# Fitting a nanobody to a LexA DNA-binding domain

The starting design is a 123-residue nanobody that brings all three of its binding loops, the CDRs, against a largely helical patch of its target, a LexA repressor DNA-binding domain-containing protein from Comamonadaceae.

Target sequence: MKTITPRQLEVLTFMQAFFKDNDQTPPMALIAKHFGFRSPNAAQYHIDWLLRHGYLERNSLGNLKFSRDKTPQP

Starting nanobody: QVQLVETGGGLVQAGGSLRLSCAASGSTSSIIAMGWFRQAPGKEREFVATILEIGGFTYYADSVKGRFTISRDNGKNMVYLQMHSLKPEDTAIYYCAAHSGPRPLLRGEANYWGQGTQVTVSS

Modelled complex:
């Protein structure tokens, strides 16, 4: 399991801060706007990275949730 | 309205160890990350380590990876920095920091700072 990168930490931190204020994760367009990404697809790349490496999960409805496990699998 | 108080600084020989503690009090429920920065004389404050409230994920500056460990005590609002294999270049005032903002601590954005604790590593 890869260690989080500075850019991915920025994205994750923004999402957690948004969640604290709004009780939901931010939409892709808002992530893209906040970081100056060219499109929501660029934001999705970072979300996919976070999902692939265990920093995010999807619930049974397919919606994003934060991982609570501190020990990512190799 | 969060207060941060650091303890555990001191004088240590090169190769030695120290453990810093940071106690957070006040309105701590809004904190999304805590961490440590340091500032050596004549230098800018630099990021050392951070730990996220949700998930407990950690991130370290390259200069301290493998030597320093950040951790927290669940339910006590305590964050620790365990330092091993200390070098003279680790000499600095170490600051605890906490934030509820959207950017990670490694960018230097923090809502709350402690007063700092001095760490001096002699050769």

Numbering runs sequentially along each chain and follows no antibody scheme. In CDR1, Ser29 and Ile32 meet the target around its Ala17 and Lys20. In CDR2, Leu52 and Tyr59 cover a nonpolar patch formed by target Pro6, Leu9 and Leu12, Ile54 touches target Gln16, Phe66 and Arg68, and Phe57 reaches target Tyr55 and Ser67. CDR3 lays Pro102, Pro104 and Leu106 along the target's Pro6 to Phe14 stretch, while its Arg107 forms a salt bridge with target Glu10.

All structures and binding effects here are computed predictions, not measurements. Each design makes an edit to the incumbent, the best design so far.

## Around CDR1 and CDR3

Q: What does I32L, a change of side-chain branching in CDR1, do?

A: The design ranks about level with the incumbent. Leucine rests against target Ala17 and Lys20 just as isoleucine does. The two are equal in size, and either can plausibly cover an alanine methyl group and the hydrocarbon stem of a lysine. Ile32 stays.

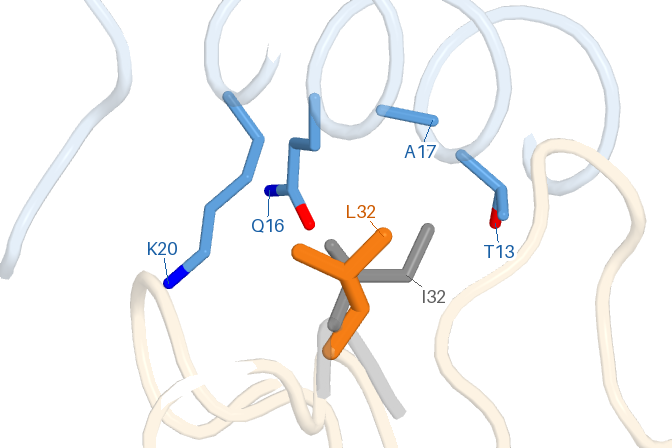
The I32L edit beside target Thr13, Gln16, Ala17 and Lys20, with the old side chain in gray, the new one in orange and target residues in blue. Only one of the repeated predictions is pictured each time, with dashes for its possible hydrogen bonds; the text goes by what most predictions agree on, which may be fewer bonds.

Q: How does N111D, which puts a negative charge in CDR3, fare?

A: Predicted binding is essentially unchanged. Neither asparagine nor aspartate keeps a steady hold on the target. Elsewhere, binder Gly55 and Phe57 pick up target Lys70, while binder Ile54 leaves target Arg68 and binder Pro102 loses its backbone hydrogen bond with target Phe14. These shifts may offset each other, and the edit is set aside.

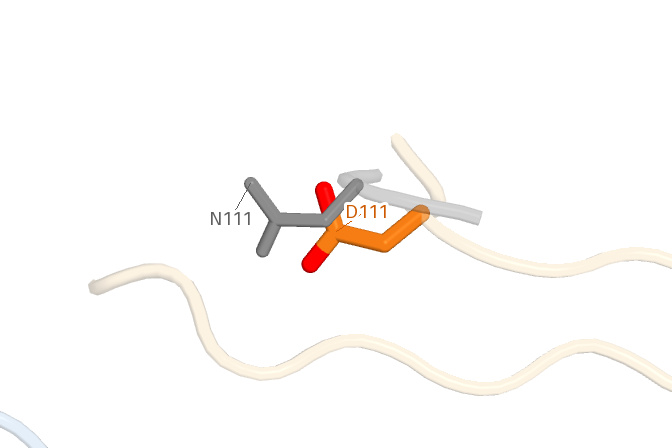
The N111D edit, with no target residue near enough to draw.

Q: What happens when L106H brings a polar ring into CDR3?

A: There is neither a predicted gain nor a loss. Histidine keeps leucine's contacts with target Pro6 and Leu9 and adds a hydrogen bond to the backbone of that proline. A polar group gives up bonds to water as it is buried, so the new bond may only repay that cost. Leu106 remains.

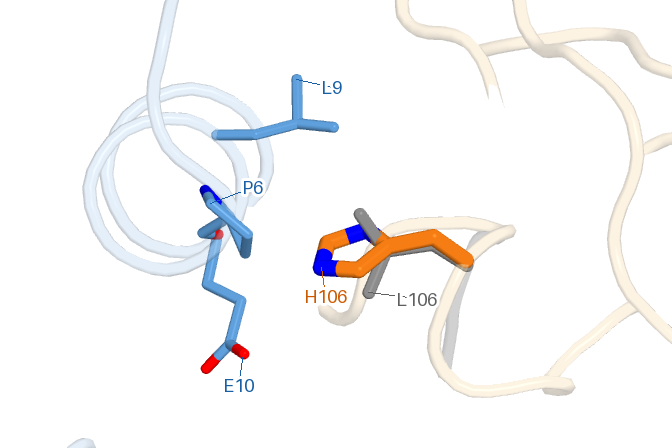
The L106H edit with target Pro6, Leu9 and Glu10.

## CDR2 at the helix, and the CDR1 backbone

Q: How does Y59W, a larger aromatic in CDR2, compare?

A: It is expected to be a weaker binder. Binder Tyr59 lies against target Pro6 and Leu9, but with tryptophan the nanobody cannot be placed with confidence, so there are no reliable new contacts to compare. The double ring may be too bulky for this spot. The edit is dropped.

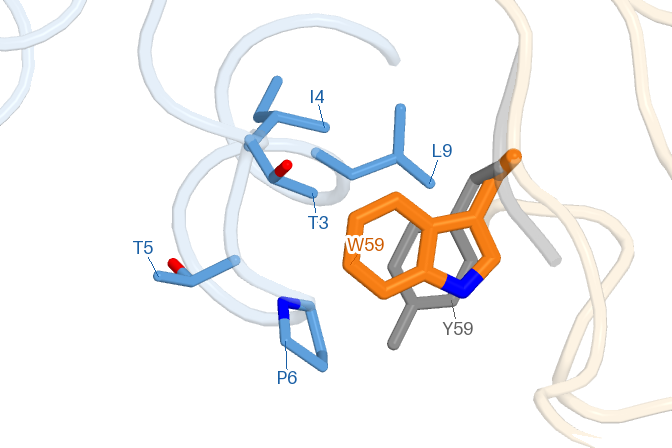
The Y59W edit with target Thr3, Ile4, Thr5, Pro6 and Leu9.

Q: What about L52Y, in the same loop?

A: This design ranks lower. Binder Leu52 nestles against target Leu9 and Leu12. Tyrosine keeps the former, loses the latter and meets target Thr13 and Gln16, hydrogen-bonding to the threonine. Its surroundings shift too: binder Phe57 takes over target Leu12, binder Glu53 forms a salt bridge with target Lys20, binder Gly55 bonds to the backbone of target Asp69, and binder Ile54 leaves target Arg68. The new polar contacts seem a poor trade for a close fit among leucines, and Leu52 stays.

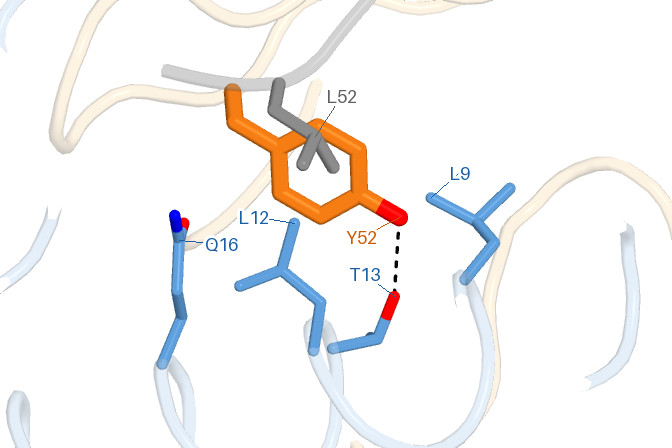
The L52Y edit with target Leu9, Leu12, Thr13 and Gln16.

Q: What comes of removing a CDR1 side chain with S29G?

A: The ranking holds about steady. Binder residue 29 hydrogen-bonds to target Lys20 through its backbone, and glycine makes the same bond. The serine hydroxyl appears to contribute little, though removing it brings no advantage, so the incumbent stands.

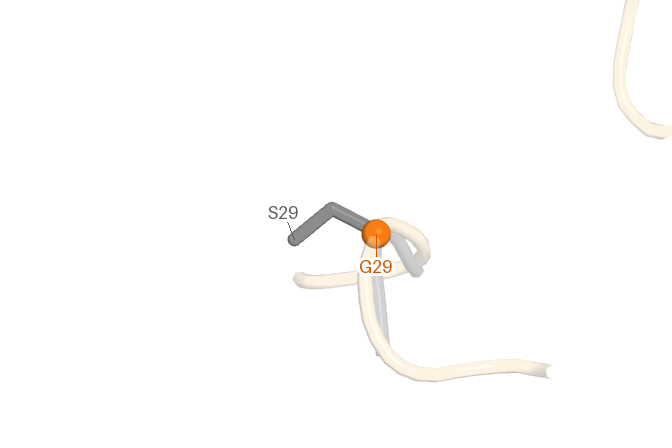
The S29G edit, with no target residue close enough to appear.

Q: How does Y59M, trading a ring for a flexible chain, turn out?

A: The result is a predicted loss. Methionine retains tyrosine's contacts with target Pro6 and Leu9 and extends to target Ile4 and Thr5, while binder Glu53 gains a salt bridge with target Lys20. A wider reach need not mean a better fit. Taken with the tryptophan result, this suggests that the site prefers a rigid ring of tyrosine's size. Tyr59 is kept.

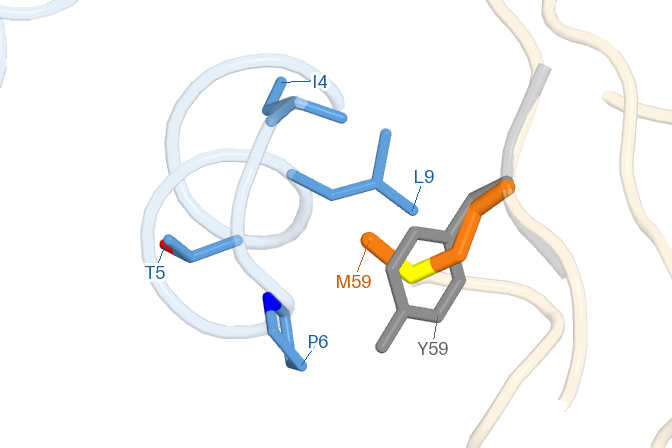
The Y59M edit with target Ile4, Thr5, Pro6 and Leu9.

## Near target Thr13

Q: What does A33Q, a longer and polar side chain in CDR1, do?

A: The design is predicted to bind more tightly. Alanine has no steady contact with the target, whereas glutamine just grazes target Thr13. An amide is a reasonable neighbor for a threonine hydroxyl, but so light a touch does not really explain the gain. The A33Q design becomes the incumbent.

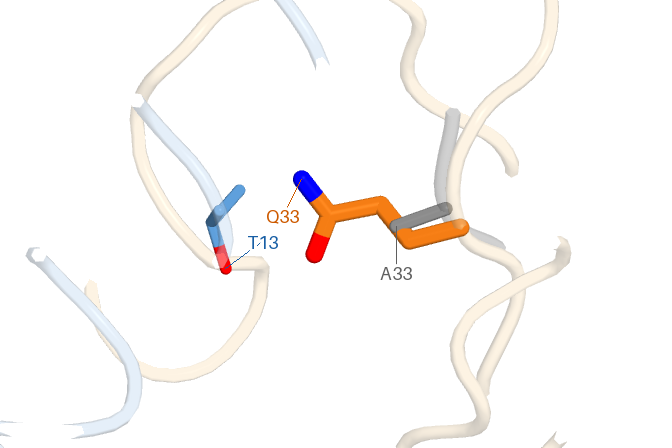
The A33Q edit with target Thr13.

Q: And R103V, which takes a positive charge out of CDR3?

A: It ranks about the same as the new incumbent. Arginine and valine both only brush target Thr13, so this side chain probably carries little of the interface. The neighboring binder Pro102 loses its backbone hydrogen bond with target Phe14, at no evident net cost. Arg103 stays.

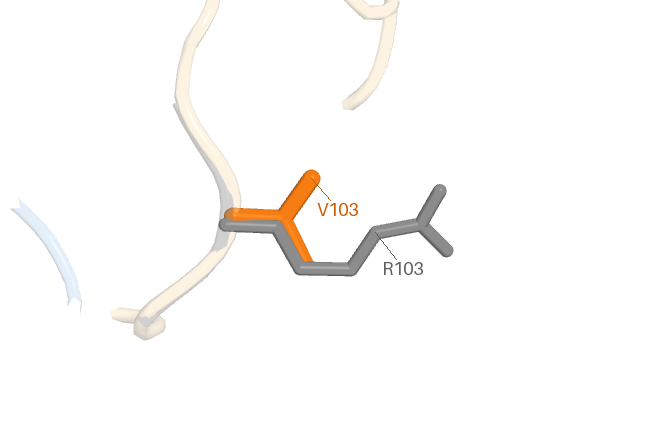
The R103V edit, with no target residue within drawing range.

## Along the helix, from target Pro6 to Lys20

Q: What is the effect of S29Y, an aromatic ring in CDR1?

A: Expected binding is much the same. Tyrosine preserves the backbone hydrogen bond to target Lys20, and its ring finds no steady partner. As with glycine, the interaction seems indifferent to side-chain size. The edit is not carried forward.

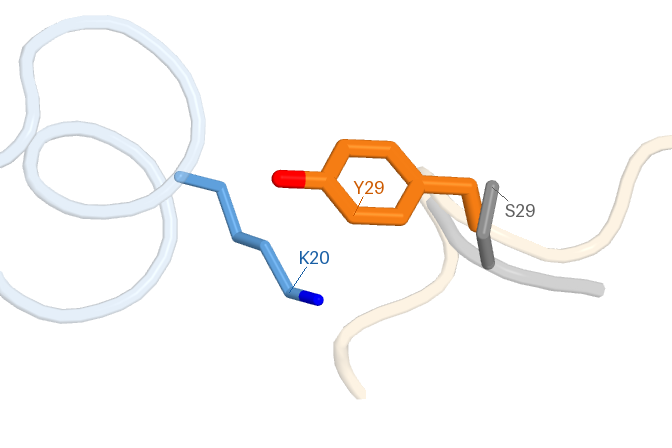
The S29Y edit with target Lys20.

Q: How does T28I, one position earlier, compare?

A: This one is roughly a tie. Neither threonine nor isoleucine makes lasting contact with the target, so the added nonpolar surface presumably has nothing to cover. The incumbent keeps Thr28.

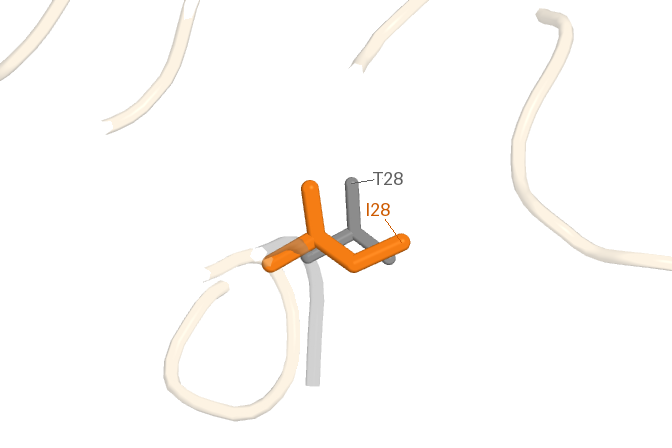
The T28I edit, with no target residue near enough to show.

Q: What happens when Y59R places a positive charge in CDR2?

A: The design is predicted to bind far more weakly. Where tyrosine gives a defined fit against target Pro6 and Leu9, arginine leaves the arrangement of the complex uncertain. A charged group is probably costly against such a nonpolar patch. Since uncharged tryptophan and methionine also rank lower, shape likely matters as well. Tyr59 stays.

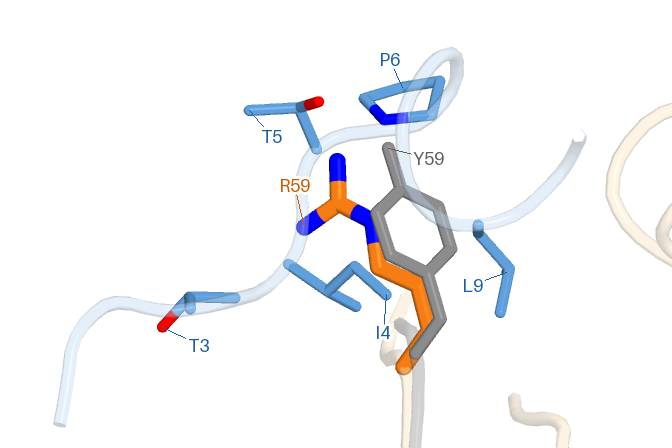
The Y59R edit with target Thr3, Ile4, Thr5, Pro6 and Leu9.

Q: What does the bulkier side chain of I32F do in CDR1?

A: It leaves the ranking about where it is. Phenylalanine keeps isoleucine's contacts with target Ala17 and Lys20 and spreads onto target Thr13 and Gln16. Binder Gln33, Leu52 and Ile54 also settle against target Thr13, Gln16 and Phe19, respectively. The contacts do not explain why this broader footprint brings no predicted benefit. Ile32 is retained.

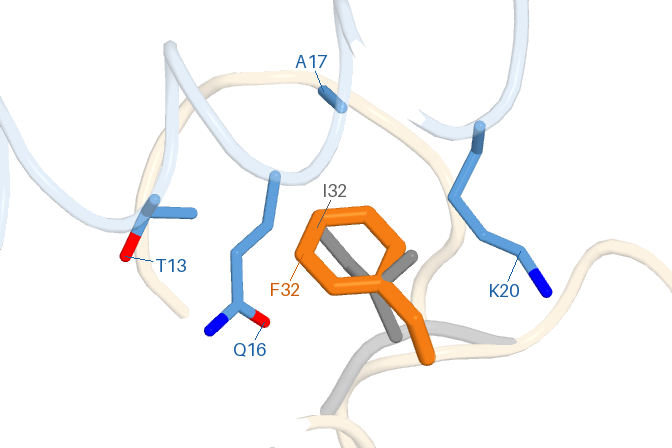
The I32F edit with target Thr13, Gln16, Ala17 and Lys20.

Q: How does S29K, adding a positive charge to CDR1, fare?

A: No real change in binding is predicted. The backbone hydrogen bond to target Lys20 persists, and binder Leu52 gains a contact with target Gln16. Nearby lysines could repel each other, but the new one probably points toward solvent, which would also fit the tolerance for glycine and tyrosine. Ser29 remains.

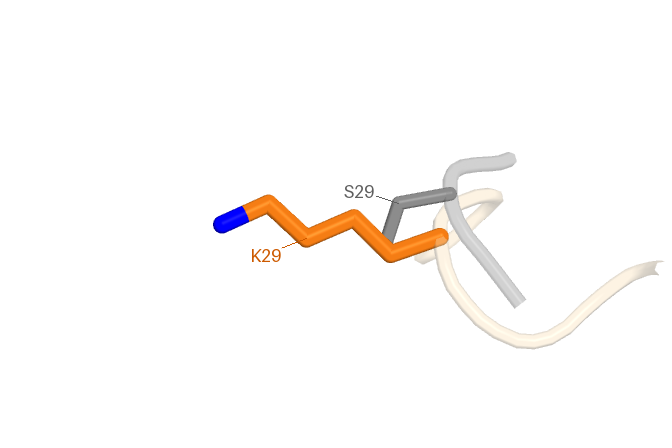
The S29K edit, with no target residue close enough to draw.

Q: What about L106F, a nonpolar ring in CDR3?

A: This design is expected to be a stronger binder. Phenylalanine covers target Pro6 and Leu9, as leucine does, and also reaches target Glu10. Elsewhere, binder Ile32 gains target Thr13 and binder Ile54 gains target Phe19. A broad hydrophobic face may suit the proline, the leucine and the glutamate's carbon stem better than either leucine or the smaller, polar histidine ring does. L106F joins A33Q in the incumbent.

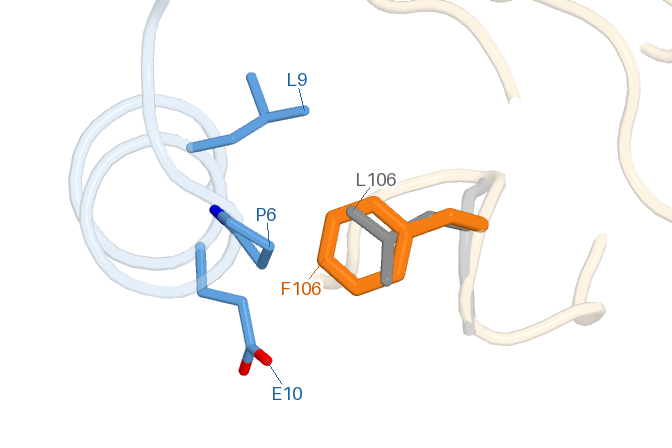
The L106F edit with target Pro6, Leu9 and Glu10.

Q: What does I32L do in a nanobody carrying Gln33 and Phe106?

A: It ranks higher and becomes the incumbent. Leucine holds target Ala17 and Lys20 but gives up isoleucine's contact with target Thr13. Binder Pro102 gains target Ala17, while binder Ile54 and Pro104 lose target Phe19 and Thr13, respectively. These exchanges offer no clear reason for the predicted gain. The same edit is neutral in the starting design, so its value may depend on A33Q, L106F or both.

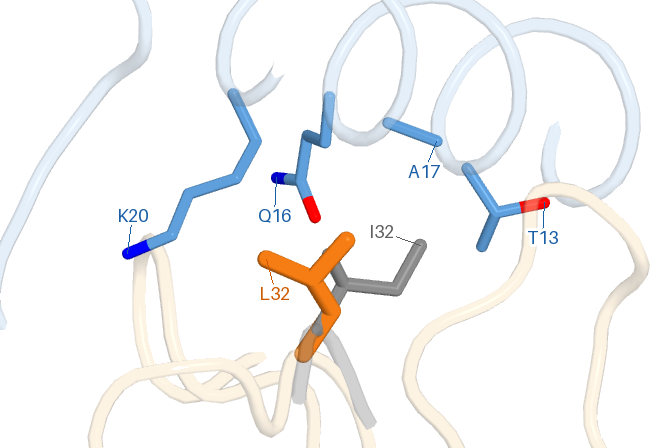
The I32L edit with target Thr13, Gln16, Ala17 and Lys20.

## The whole interface

The best design overall carries I32L, A33Q and L106F. It ranks far higher than the starting nanobody, and its interface is modeled with confidence.

Final nanobody: QVQLVETGGGLVQAGGSLRLSCAASGSTSSILQMGWFRQAPGKEREFVATILEIGGFTYYADSVKGRFTISRDNGKNMVYLQMHSLKPEDTAIYYCAAHSGPRPLFRGEANYWGQGTQVTVSS

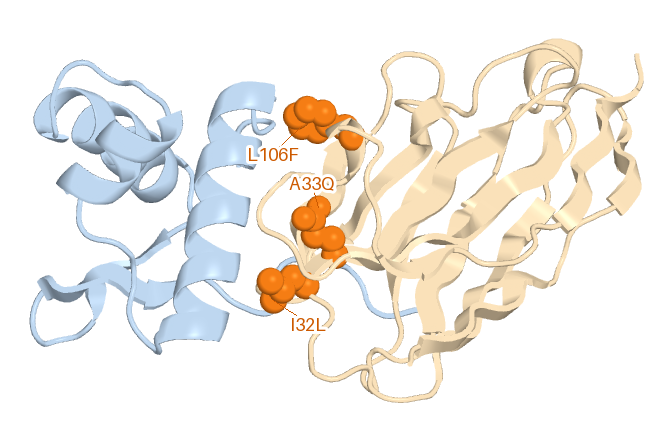
The whole final complex, with the target in pale blue, the binder in pale orange and the side chains that differ from the start as orange spheres.

The predictions favor well-fitted, largely nonpolar side chains around target Leu9. In the binder, that means leucine at 52, tyrosine at 59 and phenylalanine at 106, with Pro104 alongside. Farther along the helix, they favor glutamine at binder position 33 and, with Gln33 and Phe106 in place, leucine at 32 against target Ala17 and Lys20.

Binder Ile54, Phe57 and Pro102 also carry the interface, as does the salt bridge from binder Arg107 to target Glu10, although their preferences, like that of binder Pro104, are untested. Binder position 29 works through its backbone and accepts very different side chains, and positions 28, 103 and 111 are indifferent to the edits tried.

The predictions argue against swapping binder Leu52 for a bulky tyrosine, and against replacing binder Tyr59 with a larger ring, a flexible chain or, above all, a positive charge. Extra hydrogen bonds and a wider footprint are unreliable guides here: in the models, this target favors side chains whose shape matches the nonpolar face of its helix.